Interviewer: The target is a thiol-disulfide isomerase from Paenibacillus beijingensis, or possibly one domain of it: MIKISDIQTFREKIGTEKPTVVVFKTEWCPDCRFIEPFIPELTELYKERFSFFQIDRDELPDLSEEYQIMGIPSFIVFKSGEEKSRYVNKLKKTRAEIEAFLDEASAICSKEAH

The starting design is a 75-residue minibinder: DEDDYYDYLRRYFDRDRDLDYYLRRYERARRWYEEYAEQYPDDDGEDREYRRDYLELLELLEEFIREKRREERRR

Modelled complex:
């Protein structure tokens, strides 16, 4: 998963027509480490529906504050610069829970999948 | 083990930070782990690494808090 390290790149990556998932995380956080074993497979399974990027919350604290990232890992879905859905502030996020979030976000972004 | 999590944490947190930085991260991690451990006091081992990671994080942050408190007393 490609890491975004600056605000300009973030603004560019969320502005695309293809929906973008931004994952706010850190490498030290146990809840973030919990998801790492399955994130590569999720990225591959959803590559046709989303672009995936990660942000180190500690490297870009102003951005994390702007989006009110209260817990990590947090998932926000953007399309054409607009936030469409978010999955934030949960203790442990399981693979099944993240998949359910992504499927719902995909439906929201397509407007046809309901 | 080539990726000792505690050694990684030490390198990551070994930065010029004030006491409040470590206290905030410690309190957040402690609160989350205590809530988790009360709900799942002894699980089937699926979360063994997750629990270990939290305990190592808490121990590391306590060490930095102690170090920063010593630095503040020397001022």
């Amino acid at each position: 998963m490609i890491k975004i390290s600056d605000i300009q790149t973030f603004r560019e990556k969320i502005g695309t027509e293809k929906p973008t998932v931004v994952v706010f995380k850190t490498e030290w956080c146990p809840d973030c480490r919990f998801i790492e074993p399955f994130i590569p497979e999720l990225t591959e399974l959803y590559k046709e529906r989303f672009s995936f990027f990660q942000i180190d919350r500690d490297e870009l604290p102003d951005l994390s504050e702007e989006y009110q990232i209260m817990g990590i890992p947090s998932f926000i879905v953007f399309k054409s610069g607009e936030e469409k859905s978010r999955y934030v502030n949960k203790l442990k996020k399981t693979r099944a829970e993240i998949e359910a979030f992504l499927d719902e976000a995909s439906a929201i972004c397509s407007k046809e999948a309901h | 083990d080539e990726d000792d999590y505690y050694d990684y944490l030490r390198r990551y947190f070994d930065r010029d930070r004030d006491l409040d930085y470590y206290l905030r991260r410690y309190e957040r991690a402690r609160r989350w782990y205590e809530e988790y451990a009360e709900q799942y006091p002894d699980d089937d081992g699926e979360d063994r690494e997750y629990r270990r990671d939290y305990l190592e994080l808490l121990e590391l942050l306590e060490e930095f808090i102690r170090e920063k408190r010593r630095e503040e007393r020397r001022r």

Where do they meet?

Designer: Three binder helices gather around the target's Trp28 and Pro30. Nearby, the target offers the acidic Glu27, Asp31 and Asp58, the basic Arg33, Arg57 and Lys92, and the hydrophobic Phe34 and Leu91. All structures and outcomes here are model predictions, plausible but unconfirmed by experiment.

Interviewer: Our substitutions are all in the binder. What happens with Phe13Thr, Tyr21Phe, Arg28Met and Leu57Tyr?

Designer: The predicted effect is strongly negative, and the model cannot place the variant reliably. Originally, Phe13 in helix 1 and Leu57 in helix 3 both rest against the target's Trp28, while the binder's Arg28 hydrogen-bonds to the backbone of target Met70. Disturbing the packing around the tryptophan may be costly, but four simultaneous changes obscure the cause.

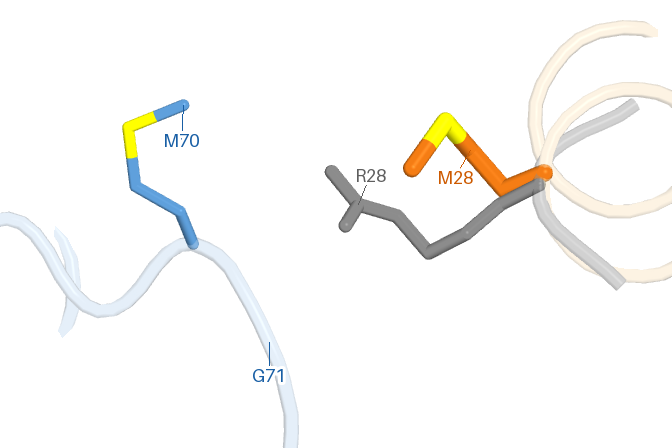
Arg28Met near target Met70 and Gly71, overlaid on the starting pose, with the old side chain gray, the new one orange and target residues blue. Throughout, dashed lines are the polar contacts of just the one model drawn; the description keeps to bonds found in a majority of the models.

Interviewer: And Phe13Tyr, Glu35Gln and Tyr50Gln?

Designer: That variant ranks far lower, with no dependable pose. Glu35 has no regular contact to lose, but Tyr50 in helix 3 covers the target's Pro30, Asp31, Phe34 and Lys92. Glutamine offers less hydrophobic surface there, and Tyr13 brings a polar hydroxyl toward target Trp28. Either could hurt.

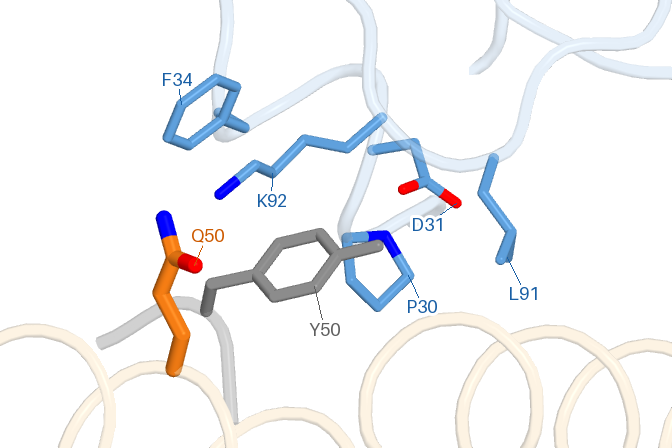
Tyr50Gln overlaid on the starting pose, beside target Pro30, Asp31, Phe34 and Lys92.

Interviewer: What about Asp4Glu, Tyr8Met and Tyr50Met?

Designer: A predicted gain, making this the best design so far. Position 4 stays off the interface, and Met8 keeps the target's Glu27 but leaves Trp28. Met50 still covers target Pro30, Asp31 and Phe34, without the tyrosine's hydrogen bond to Asp31 or contact with Lys92. Meanwhile, the binder's Arg25 and Trp32 settle against target Trp28. Flexible methionines may let the helices seat better.

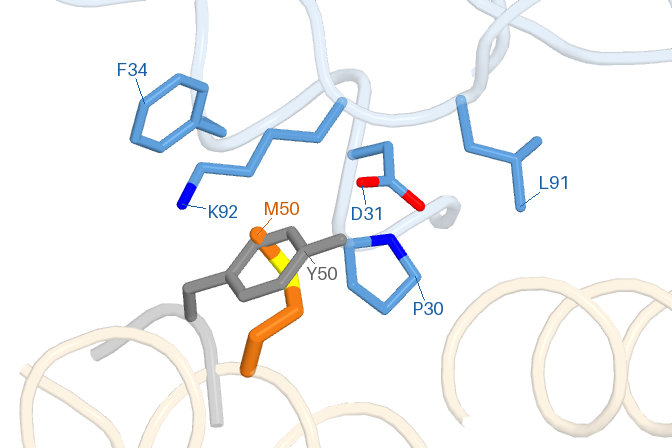
Tyr50Met with target Pro30, Asp31, Phe34 and Lys92.

Interviewer: From that design, how do Tyr54His and Leu57Tyr fare?

Designer: The variant is much less likely to bind, by the model, and its placement is uncertain. The original helix 3 residues both touch the target's Pro30, with Tyr54 also hydrogen-bonding to Asp31. Histidine is smaller and more polar, while a tyrosine at 57 may crowd target Trp28.

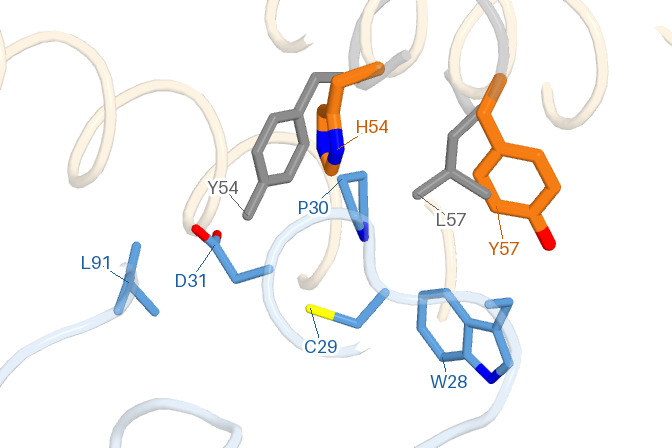
Tyr54His and Leu57Tyr overlaid on the earlier pose, near target Trp28, Pro30 and Asp31.

Interviewer: Suppose we take Tyr12Ile and Tyr40Asp.

Designer: That is a large predicted loss, without a trustworthy pose. Tyr12 in helix 1 lies against the target's Glu27 and Trp28, and Tyr40, in a loop, against its Lys92. Both replacements are shorter and nonaromatic, so they may fall short of those surfaces.

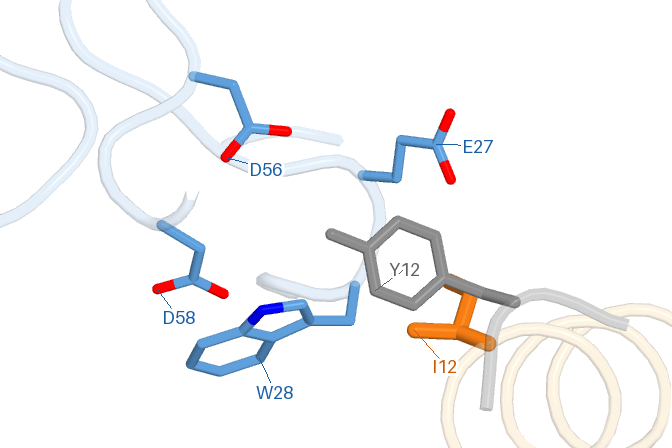
Tyr12Ile with target Glu27, Trp28, Asp56 and Asp58.

Interviewer: How about Gln39Met and Leu57Phe?

Designer: The pair is far inferior by the score, and no clear binding arrangement emerges. Gln39 only grazes the target's Leu91, whereas Leu57 sits against its Trp28 and Pro30. I suspect that spot fits leucine closely and accommodates a ring poorly.

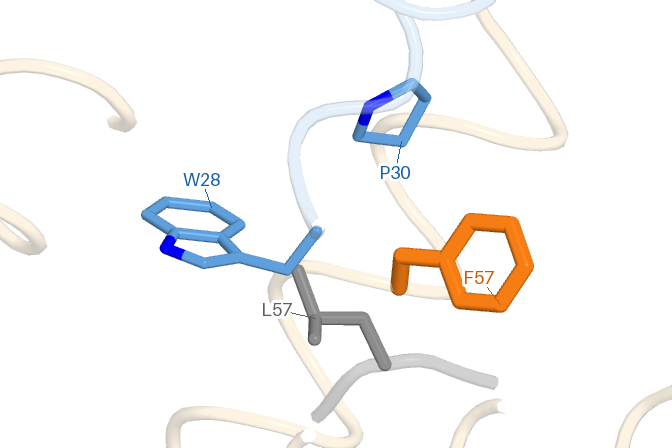
Leu57Phe beside target Trp28 and Pro30.

Interviewer: What do Tyr6Arg, Tyr21Phe, Arg28Tyr and Asp47Asn do?

Designer: Their predicted effect is positive, and all four carry forward. In helix 2, Arg28 has a salt bridge to the target's Asp58 but sits near its similarly charged Arg57. Tyr28 trades that for packing against target Trp28, Arg57, Gly71 and Ile72, plus a hydrogen bond to the Ile72 backbone. That plausibly helps, though its share is not isolated. Phe21 gains contact with target Asp58, Asn47 replaces a salt bridge to target Lys92 with a hydrogen bond, and Arg6 stays clear.

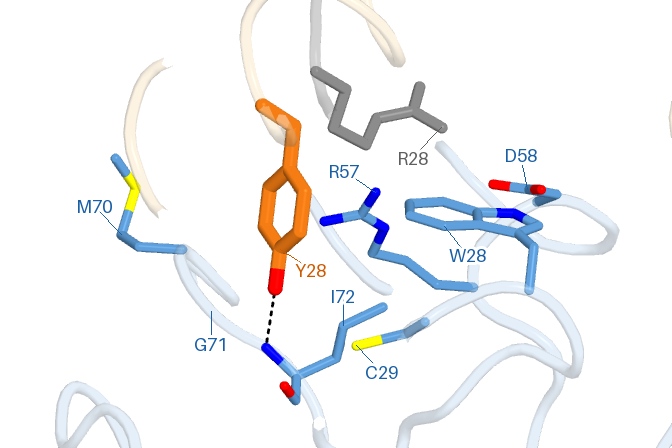
Arg28Tyr among target Trp28, Arg57, Asp58, Gly71 and Ile72.

Interviewer: Building on that, what about Leu9Pro and Phe21Leu?

Designer: The variant ranks much lower. Pro9 loses the leucine's contact with the target's Trp28, and Leu21 only brushes its Asp58. The binder's Tyr5, Tyr12 and Phe13 also lose interactions. Proline lacks the backbone NH a helix needs, so it probably distorts helix 1.

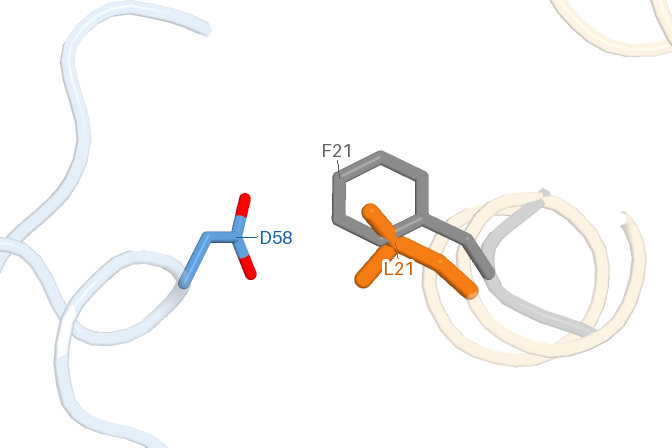
Phe21Leu beside target Asp58.

Interviewer: And Phe13Tyr, Tyr36Arg and Glu46Leu?

Designer: A steep predicted loss, leaving the pose unresolved. Besides changing Phe13 beside the target's Trp28, it removes Tyr36, which leans on target Leu91 and Lys92, and Glu46, which forms a salt bridge with that lysine. Adding a positive charge there while removing a negative one could be unfavorable.

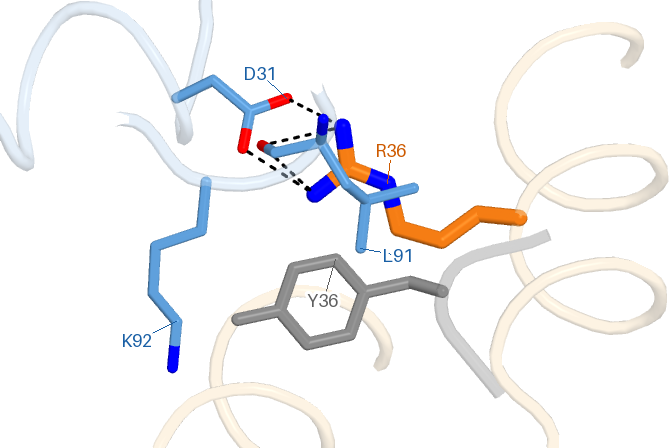
Tyr36Arg with target Asp31, Leu91 and Lys92.

Interviewer: What follows from Met8Tyr, Gln39Gly, Met50Lys and Leu57Met?

Designer: By the model, binding becomes far less likely, and no pose is convincing. Tyr8 restores a starting residue, but lysine puts a charge where Met50 covers the target's Pro30, Asp31 and Phe34. Glycine may loosen helix 2, and Met57 changes the shape presented to target Trp28. Their effects cannot be separated.

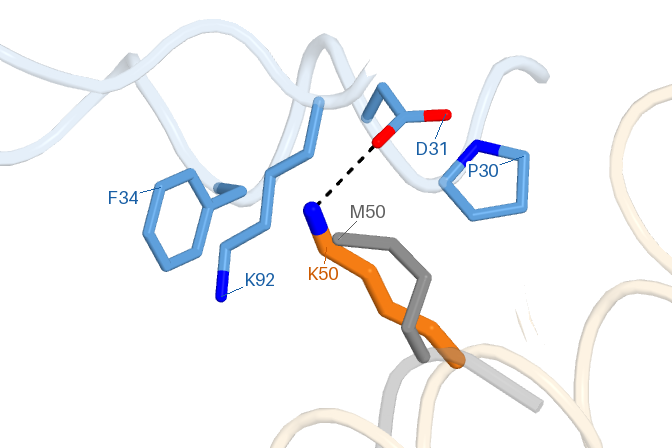
Met50Lys near target Pro30, Asp31, Phe34 and Lys92.

Interviewer: How do Gln39Val and Asp53Ile compare?

Designer: They rank lower than the best design so far. Val39 loses a faint contact with the target's Leu91. In helix 3, Ile53 still touches target Pro30 but cannot make the aspartate's salt bridge to Arg33, which suggests the charge is useful.

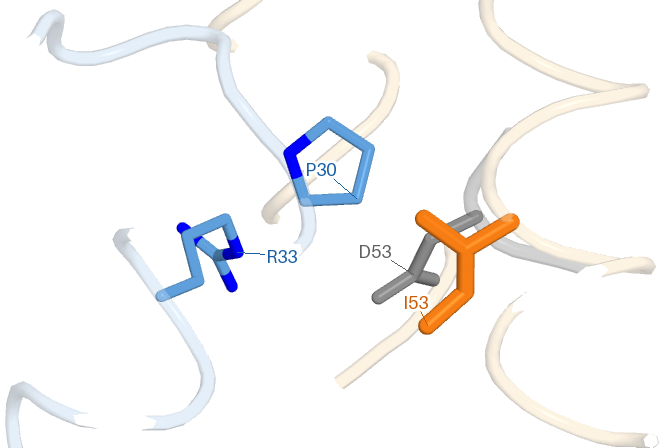
Asp53Ile with target Pro30 and Arg33.

Interviewer: What about Tyr12Phe, Phe21Leu and Glu46Lys?

Designer: The predicted effect is negative. Phe12 preserves the packing on the target's Glu27 and Trp28 but has no hydroxyl for Asp58, which Leu21 still touches. Lys46 gives up contact with target Phe34 and the salt bridge to Lys92, and the binder's Asp53 loses its bridge too. These polar losses may outweigh new contacts between binder Tyr36 and target Asp31.

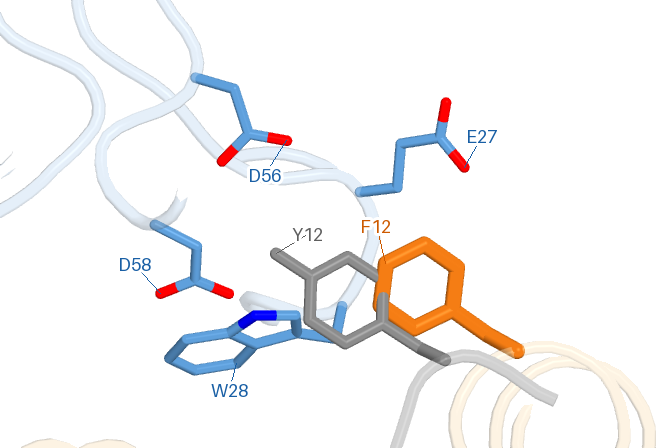
Tyr12Phe with target Glu27, Trp28, Asp56 and Asp58.

Interviewer: And Tyr5Trp with Met50Tyr?

Designer: That variant is inferior by the score. Trp5 spreads over the target's Trp28, Pro30 and Arg33 but loses the tyrosine's hydrogen bond to the Trp28 backbone. Tyr50 gains a hydrogen bond to target Asp31 and touches Lys92, yet leaves Phe34. Larger rings apparently do not repay what is lost.

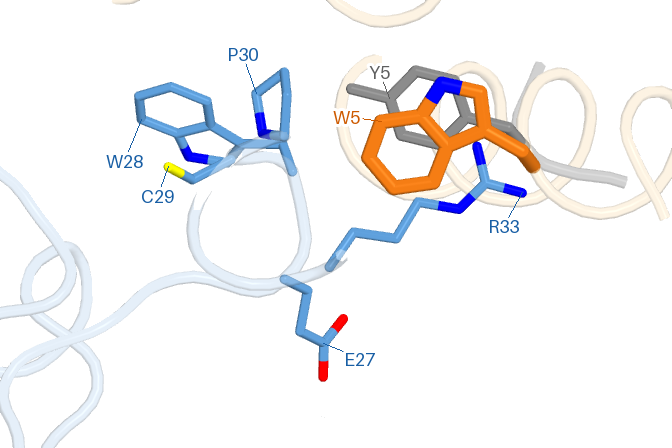
Tyr5Trp beside target Trp28, Pro30 and Arg33.

Interviewer: How does the model treat Leu9Ser, Tyr12Glu, Arg25Phe and Glu46Asp?

Designer: It predicts a large loss and cannot settle on a pose. Leu9, Tyr12 and Arg25 all pack around the target's Trp28, and the latter two also bond to its Asp58. Glu12 would instead bring negative charge to that acidic patch, while the shorter Asp46 may reach target Lys92 less easily.

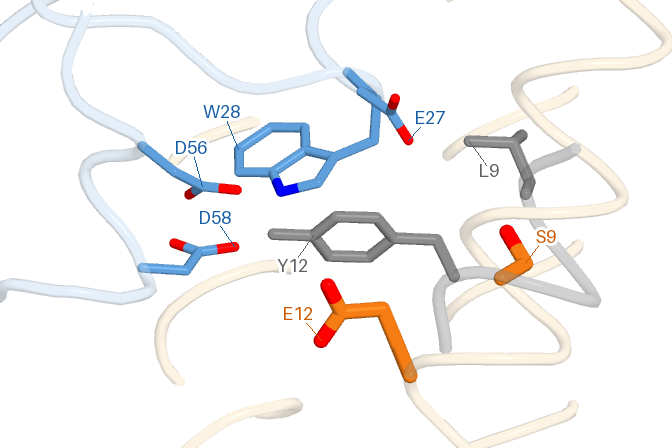
Tyr12Glu and Leu9Ser overlaid on the earlier pose, near target Glu27, Trp28, Asp56 and Asp58.

Interviewer: What happens with Phe13Tyr, Arg25Gln and Asp53Ile?

Designer: The variant ranks far lower, with its position in doubt. It removes the charges that pair with the target's Asp58 and Arg33. It also has Tyr13, as in two earlier large losses, so the hydroxyl may fit badly by target Trp28, although it never appears alone.

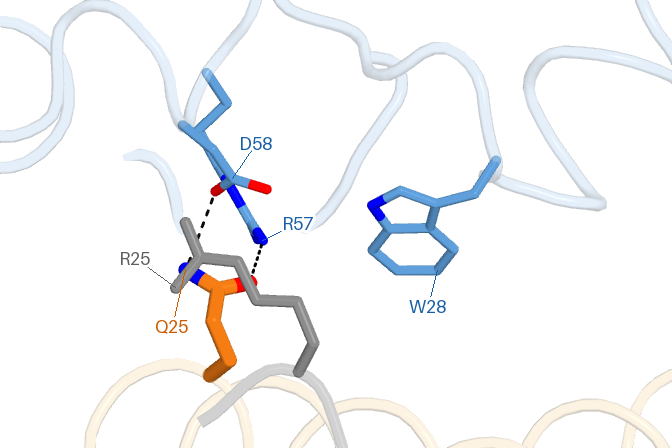
Arg25Gln with target Trp28, Arg57 and Asp58.

Interviewer: And Asp1Ser, Trp32Arg, Asp53Glu and Tyr54Phe?

Designer: This variant is more likely to bind, by the model, and becomes the best design so far. Arg32 in helix 2 leaves the target's Gly71, keeps Leu91 and adds a salt bridge to Asp31. Phe54 stays on target Pro30 but drops its hydrogen bond to Asp31, so the arginine may be taking over as that residue's partner. Glu53 retains the bridge to target Arg33, and Ser1 makes no lasting contact.

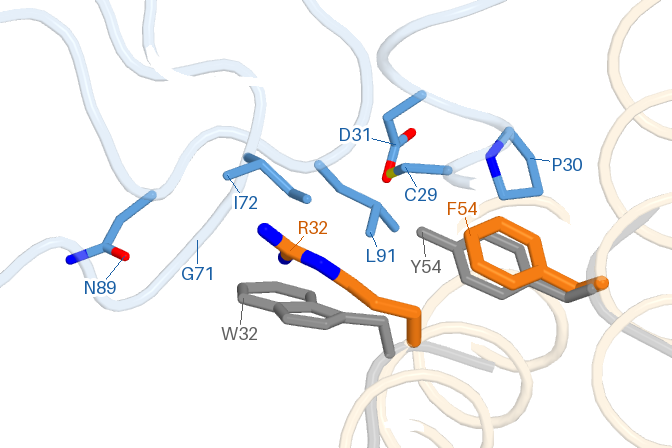
Trp32Arg and Tyr54Phe with target Pro30, Asp31, Gly71 and Leu91.

Interviewer: From there, what about Glu49Tyr and Leu60Val?

Designer: It is superior by the score, and both substitutions stay. Tyr49 only skims the target's Arg33 and Val60 remains off the interface, so their own contacts do not explain the gain. Elsewhere, binder Tyr36 gains a hydrogen bond to the backbone of target Lys92, and Phe54 reaches target Asp31, perhaps through a small shift.

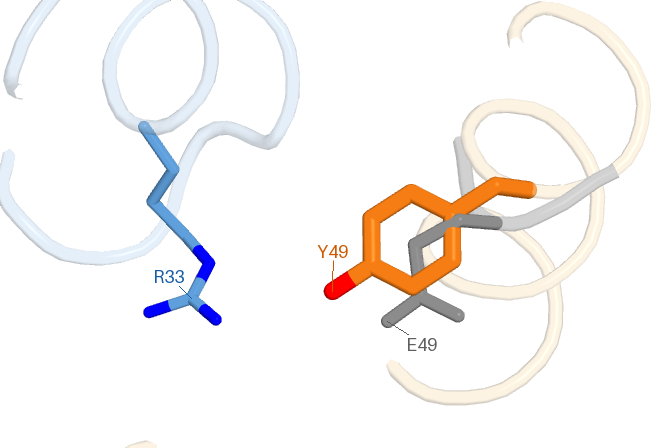
Glu49Tyr beside target Arg33.

Interviewer: How do Leu9Gln and Phe54Ala fare?

Designer: The predicted effect is sharply negative. Gln9 hardly meets the target's Trp28, Ala54 hardly meets its Pro30, and binder Tyr28 loses its hydrogen bond to target Ile72. Weakening both hydrophobic contacts probably unsettles the wider interface.

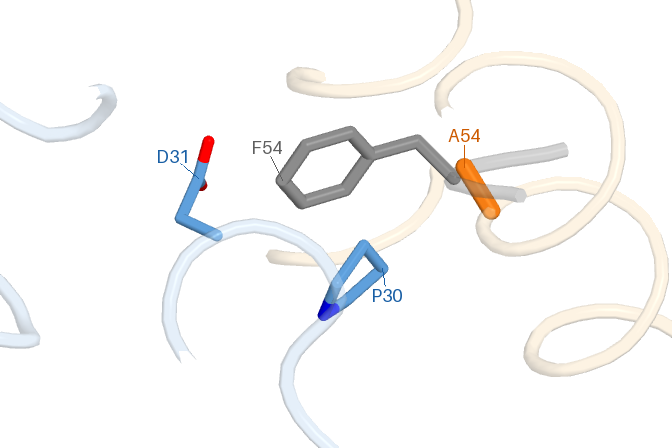
Phe54Ala with target Pro30 and Asp31.

Interviewer: Which design comes out best overall?

Designer: The one completed by Glu49Tyr and Leu60Val. It ranks far above the start, and the model is confident in its interface: SEDEYRDMLRRYFDRDRDLDFYLRRYEYARRRYEEYAEQYPDDDGENRYMRREFLELLEVLEEFIREKRREERRR

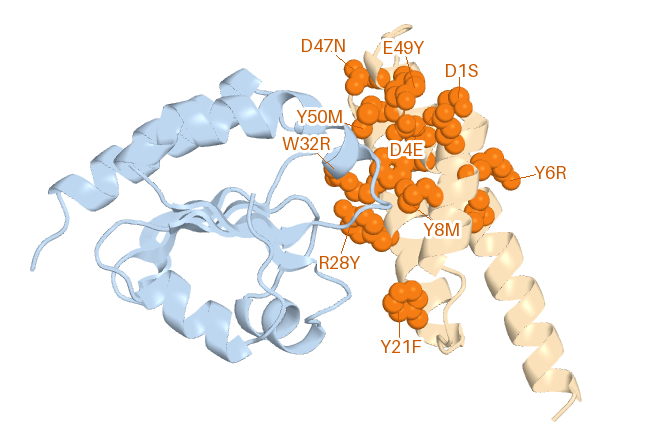
The final complex, with the target pale blue, the binder pale orange and side chains that differ from the start as orange spheres.

Interviewer: So what does this target want from a binder?

Designer: The predictions favor a close hydrophobic fit around the target's Trp28 and Pro30. The binder's Leu9, Phe13 and Leu57 cover the tryptophan, while Met50 and Phe54 cover the proline. Its tyrosines at 5, 12, 28 and 36 combine packing with hydrogen bonds, to the target's Trp28 backbone, Asp56 and Asp58, Ile72 backbone, and Asp31 and Lys92 backbone, respectively.

Around that core, the model favors complementary charges: binder Arg25 and Arg32 for target Asp58 and Asp31, and binder Glu46 and Glu53 for target Lys92 and Arg33.

It disfavors variants that remove those charges, put proline in helix 1, or place small or polar residues at binder positions 9, 50 and 54. Every variant altering the binder's Phe13 or Leu57 ranks far lower, even with similar side chains. Since substitutions always come in groups, these preferences remain inferences.